# Binding the strands and loops of an Acinetobacter DUF2147 protein

An arginine stands on one of the target's strands, in a site that mixes lysines with isoleucine and valine and is bordered by polar loops. The target is a DUF2147 domain-containing protein from Acinetobacter, possibly a single domain of it, and the binder is a 73-residue minibinder.

Target: MFLKWILLLALNSTMYQMAFAQDMNDLSGLWKVIDDKSGFTLVKIKITKQDRNSYNGNIVEAFNPPNAPAKNLSGLTGFQLLTGLQQNLNNPKSFSKGKVIDPAINQLYEVNGKLNTKGTVLILRSNSDEEKAGRKLSWIRMK

Starting binder: METLEEYLRRRIKKLMPEADDSNLELILKIGIDTDPEDIDWYLEFQSEEEKELHYALEHFKKYGYFPPEGELQ

All structures here were computed, and every outcome is a prediction from the modelled interface, not a measurement.

At the start, the binder's F45 lay against that arginine, R125, and its W41 covered the target's K114, N116, V121 and I123. Binder helix 2 met the target's K32, I34 and I140, while the preceding loop followed the target's S38 and G39. Each design was built on and compared with the baseline, the leading binder at that point, initially this one.

## 1. D33N/F45T

This pair of binder loop edits was expected to hurt. D33 had hydrogen-bonded through its backbone to the target's K118, and F45 had rested on the target's R125. The edits removed a charge and a ring, but the design could not be placed reliably, leaving the cause open.

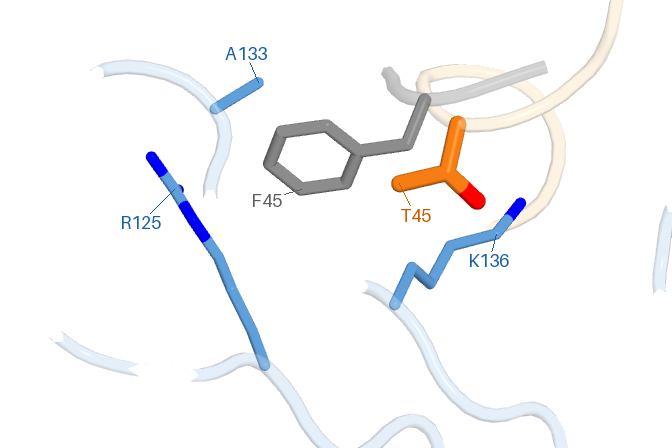
F45T laid onto the earlier pose near target R125, A133 and K136, with the old side chain gray, the new one orange and target residues blue. Throughout, dashed lines are the polar contacts of just the one model drawn; some don't hold up in repeat predictions, and the text doesn't count them.

## 2. E18P/D35A/F45Y

The prediction was that these three loop edits would hurt. The binder's E18 had hydrogen-bonded to the target's N67 and S38, while D35 only grazed the target's T117 and K118. Proline lacks a backbone NH and restricts a loop, which may have mattered, but no dependable pose showed what it or Y45 did.

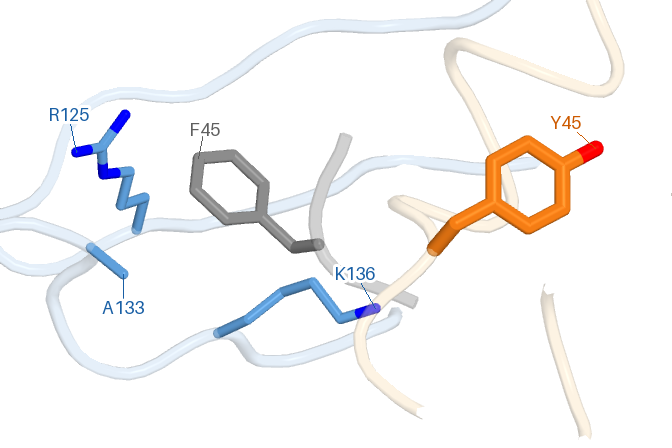
F45Y laid onto the earlier pose beside target R125, A133 and K136.

## 3. S22A/K29A/I32E

Together, these helix 2 edits were expected to help greatly. The binder's S22 had hydrogen-bonded to the target's K32, whereas A22 nestled against the target's I34, a natural partner for a methyl group. K29 had made no lasting contact, and A29 brushed the target's N116, T120 and V121. Position 32 stayed uninvolved.

The pose shifted: the binder's E18 left the target's S38, and D20 gained hydrogen bonds to the target's G39 and T41. Small side chains may have let the helix settle differently, though no edit was isolated. All three entered the baseline.

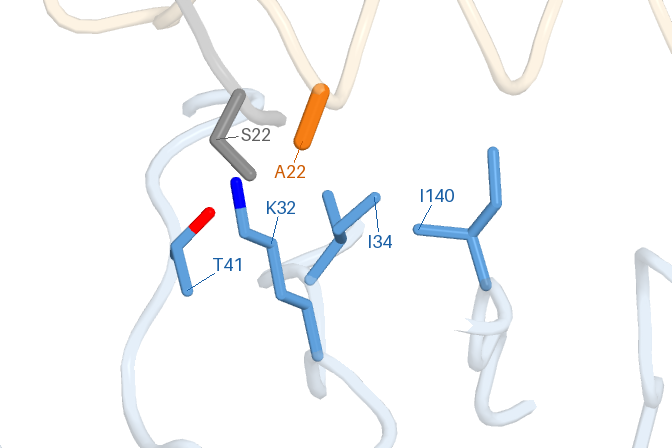
S22A near target K32, I34, T41 and I140, with the old binder laid onto the new pose.

## 4. D38E/Y42F

Editing helix 3 this way was expected to help. The binder's E38 kept the salt bridge that D38 had made with the target's K114. F42 gave up tyrosine's hydrogen bonds to the target backbone at K114 and N116, but stayed against those residues and I123 and added L115. The binder's I30 also gained contact with the target's V121. A plain ring may fit this pocket better, or the longer acid may reach its lysine more comfortably. Both edits were carried forward.

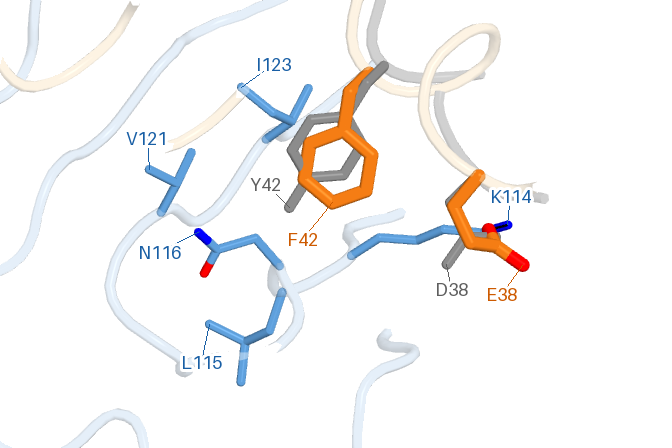
Y42F and D38E beside target K114, L115, N116, V121 and I123.

## 5. D20M/N23E/E50R

These edits were expected to hurt. In the binder's loop, M20 kept the backbone bond to the target's G39 but replaced aspartate's hydrogen bonds to T41 with simple contact against F40 and T41. E23 touched the target's G39 as asparagine had. On helix 4, R50 turned a like-charge encounter with the target's D36 into a salt bridge. That gain was evidently insufficient, perhaps because the T41 bonds were lost and the binder's D33 no longer paired its charge with the target's K118.

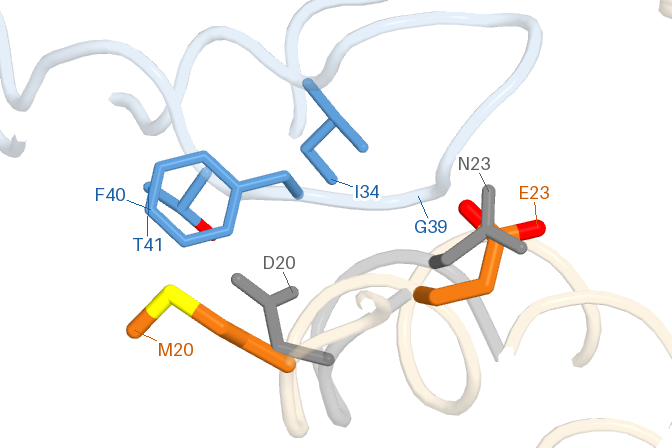
D20M and N23E near target I34, G39, F40 and T41.

## 6. N23M/L57Y

Here the edits were expected to hurt badly. The binder's N23 had touched the target's G39, while L57, on helix 4, had no consistent target contact. The design had no trustworthy pose, so the contacts offered no explanation.

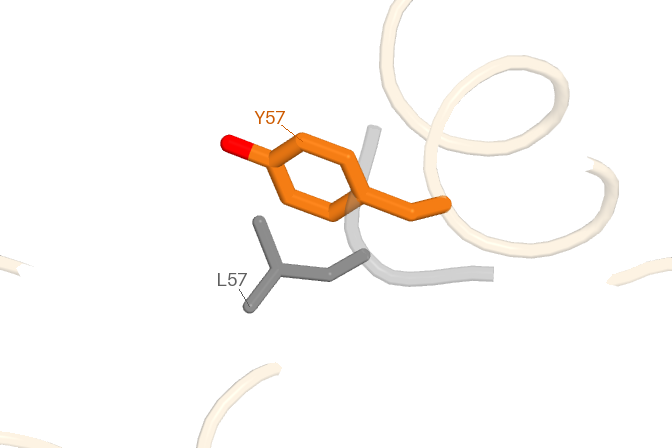
L57Y laid onto the earlier pose, with no target residue close enough to draw.

## 7. A19L/E44P

Both edits fell in binder loops, and they were expected to hurt severely. A19 had sat against the target's G39 with a backbone bond to S38, and E44 had leaned on the target's R125. Leucine might crowd that close approach and proline might distort its loop, but the pose was too uncertain to tell.

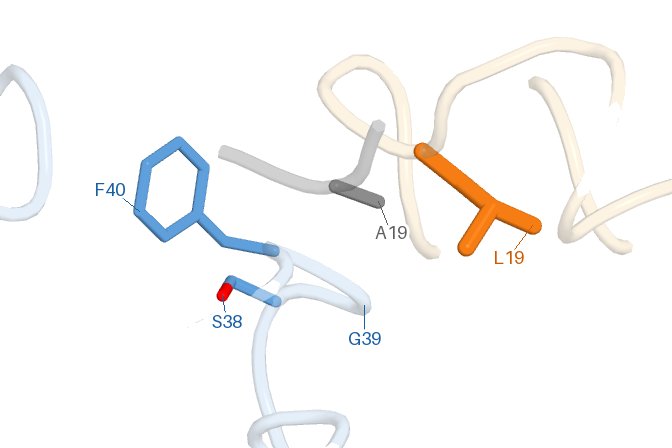
A19L beside target S38, G39 and F40.

## 8. D33Y/F45Q

This combination was expected to hurt considerably. The binder's D33 had made backbone hydrogen bonds with the target's N116 and T117 and a salt bridge with K118. Y33 merely skimmed the target's K114. Q45 hydrogen-bonded to the target's G134 backbone but lost phenylalanine's contact with R125. The binder shifted, plausibly because two footholds went at once.

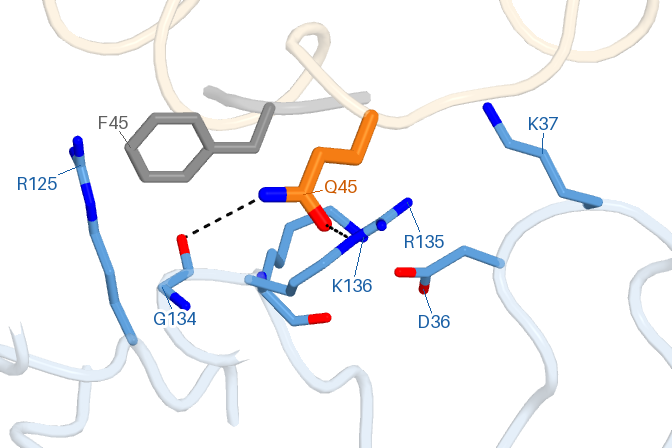
F45Q among target D36, K37, R125, G134, R135 and K136.

## 9. Q46A/F66Y

These loop edits were expected to make no real difference. The binder's position 46 only grazed the target's K136 with either side chain, and position 66 stayed out of the interface. Although the binder's E50 gained a salt bridge with the target's K136, the baseline was kept.

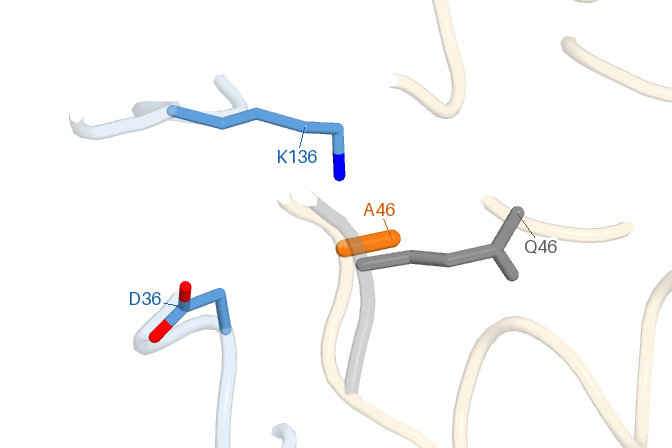
Q46A near target D36 and K136.

## 10. D20Y/W41D/E50Q

The three edits were expected to hurt a great deal. The binder's W41 had spanned the target's G113, K114, I123 and R125, whereas D41 reached only K114, forming a salt bridge. Y20 lost aspartate's bonds to the target's G39 and T41, and Q50 drew away from the target's D36. A small acid probably could not replace an indole that covered both an isoleucine and the aliphatic stems of basic residues, though position 20 could share the blame.

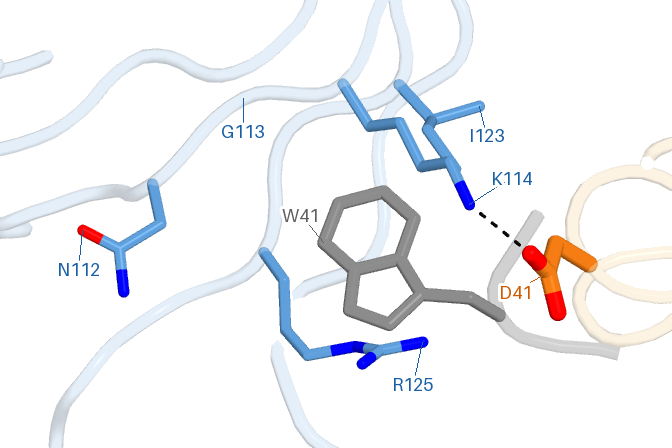
W41D near target N112, G113, K114, I123 and R125.

## 11. E25D/E44D

Shortening these two binder acids was expected to hurt sharply. On helix 2, position 25 remained marginal, near the target's I140. D44 turned glutamate's contact with the target's R125 into a salt bridge and also touched K136. Those local changes hardly explained the outcome. Elsewhere, the binder's D33 lost backbone bonds to the target's N116 and T117, a possible cause.

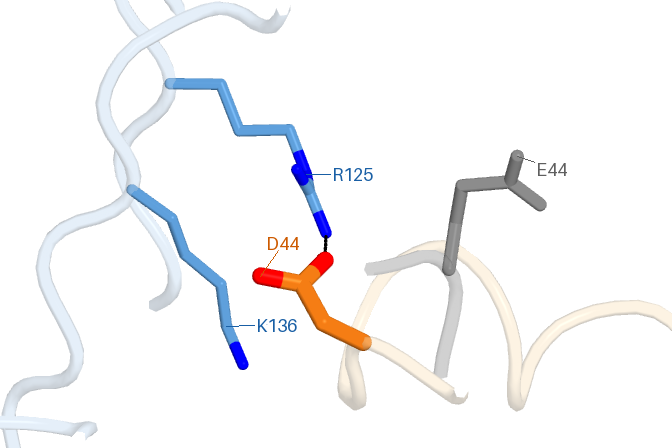
E44D beside target R125 and K136, with the old binder laid onto the new pose.

## 12. A29V/F45Y

These small enlargements were expected to hurt substantially. The binder's A29 had made a backbone bond to the target's N116, while V29 pressed against T120, V121 and I140 instead. Y45 stayed on the target's R125 and added hydrogen bonds to it and K136. Meanwhile the binder's W41 lost its contact with the target's G113 and its backbone bond to R125, suggesting that the extra bulk unsettled the neighbouring fit.

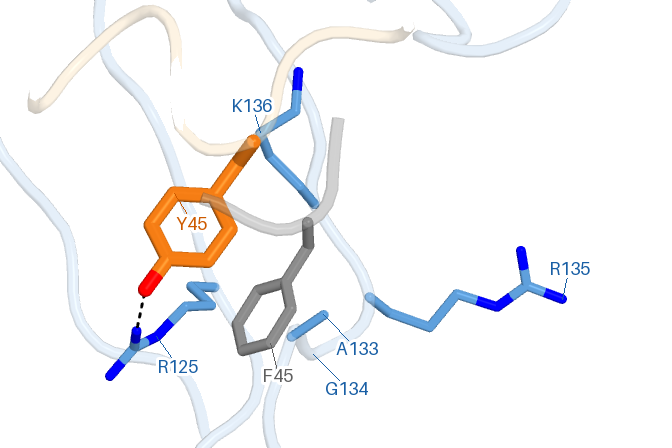
F45Y among target R125, A133, G134, R135 and K136.

## 13. E18G/Q46A/E50D

Trimming these binder side chains was expected to hurt heavily. E18 had touched the target's P66 and hydrogen-bonded to N67, and E50 had lain by the target's D36. No reliable pose emerged. Since Q46A had been tolerated in design 9, the flexible glycine or the shorter acid seemed the likelier cause.

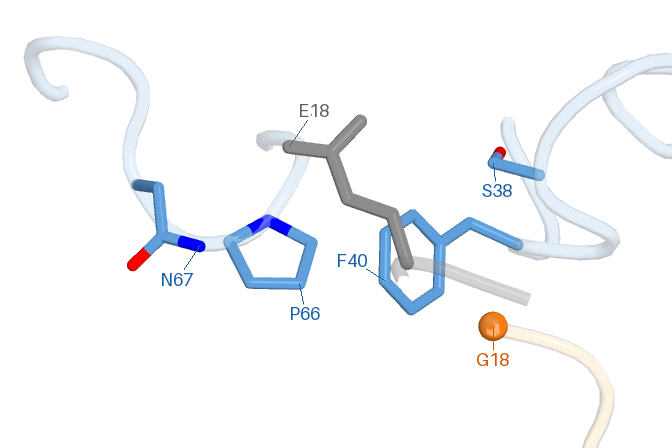
E18G near target S38, F40, P66 and N67.

## 14. M16N/D35G

This pair of loop edits was expected to hurt markedly. The binder's N16 touched the target's S38 as methionine had, but G35 lost aspartate's backbone bond to the target's T117. The nearby binder residue D33 also lost bonds to the target's N116, T117 and K118, so glycine may have loosened that stretch.

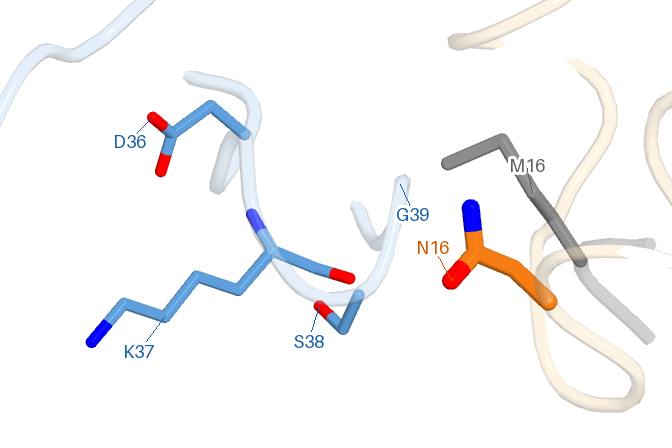
M16N beside target D36, K37, S38 and G39.

## 15. E18D/F42Y/F45K

Taken together, the edits were expected to hurt. The binder's D18 preserved the contacts with the target's P66 and N67. Y42 hydrogen-bonded to the target's L115 backbone but lost phenylalanine's contacts with N116 and K136. K45 left the target's R125 and G134, as might happen when a positive charge meets an arginine. The result fitted a preference for phenylalanine at both positions without isolating either.

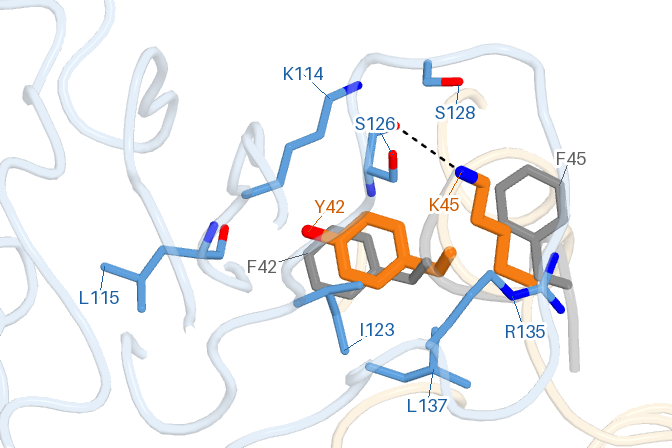
F42Y and F45K near target K114, L115, I123, S126, S128, R135 and L137.

## 16. A29N/E44D/E50M

This set was expected to hurt. The binder's N29 touched the target's T120 but lost alanine's backbone bond to N116. D44 slipped off the target's R125, and M50 left D36. As in design 12, enlarging position 29 coincided with the binder's W41 losing its hold on the target's G113 and its bond to R125, hinting that helix 2 had little spare room there.

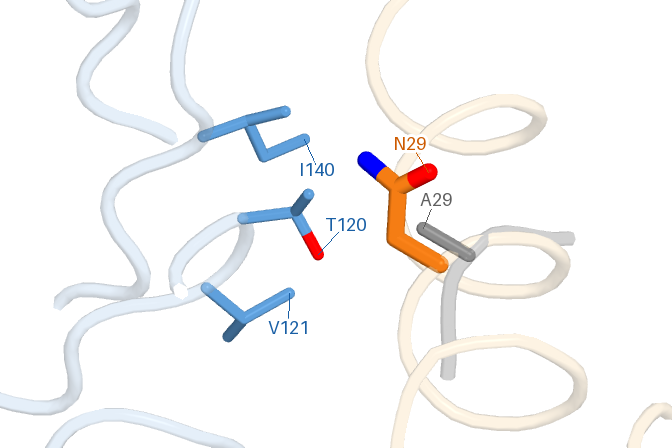
A29N near target T120, V121 and I140, with the old binder laid onto the new pose.

## 17. N23R/T34K/F45W

These edits were expected to hurt strongly. The binder's R23 added a salt bridge with the target's D36, and W45 extended the ring's contacts to the target's R135. However, K34 lost threonine's contact with the target's N116, and the neighbouring D33 lost backbone bonds to the target's N116 and T117. Disturbing that loop may have outweighed the additions.

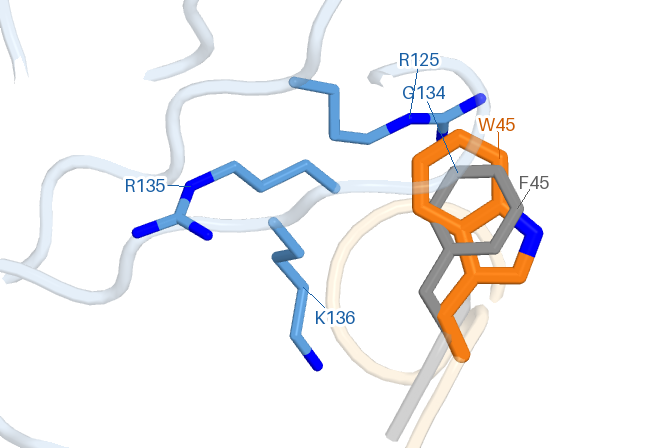
F45W against target R125, G134, R135 and K136.

## The best design

Design 4 was the best overall, carrying S22A/K29A/I32E/D38E/Y42F. Its interface was modelled with confidence, and it was predicted to bind far better than the start.

Final binder: METLEEYLRRRIKKLMPEADDANLELILAIGEDTDPEEIDWFLEFQSEEEKELHYALEHFKKYGYFPPEGELQ

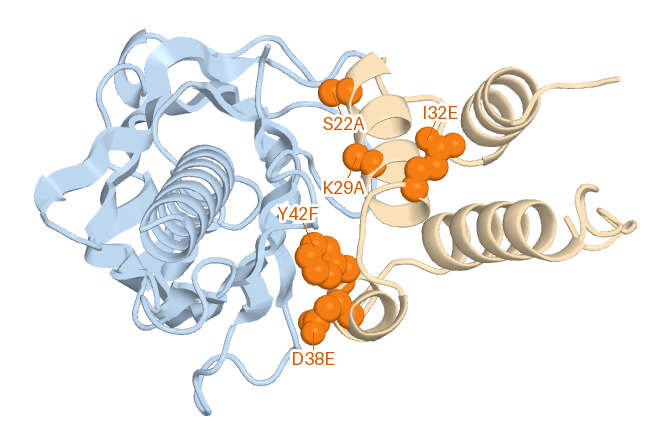
The final complex, with the target pale blue, the binder pale orange and side chains that differ from the start as orange spheres.

## What the target wants

Because edits always came in groups, the preferences at individual positions remained inferences. The predictions favored aromatic cover across the target's strands: binder W41 and F42 over the target's K114 and I123, F45 against R125, and an acid at binder position 38 to meet K114. On helix 2 they favored alanine at 22 and 29, with L26 and I30 supplying hydrophobic contact around the target's I34 and V121.

At the edges, they favored loops held by hydrogen bonds. The binder's A19 and D20 followed the target's S38, G39 and T41, while its D33, T34 and D35 lay along the target's N116 to K118.

The predictions argued against proline or glycine in the contacting loops, a larger residue at binder position 29, and replacing the three aromatic residues. New salt bridges to the target's D36, K114 or R125 did not rescue designs that gave up existing ring contacts or loop hydrogen bonds.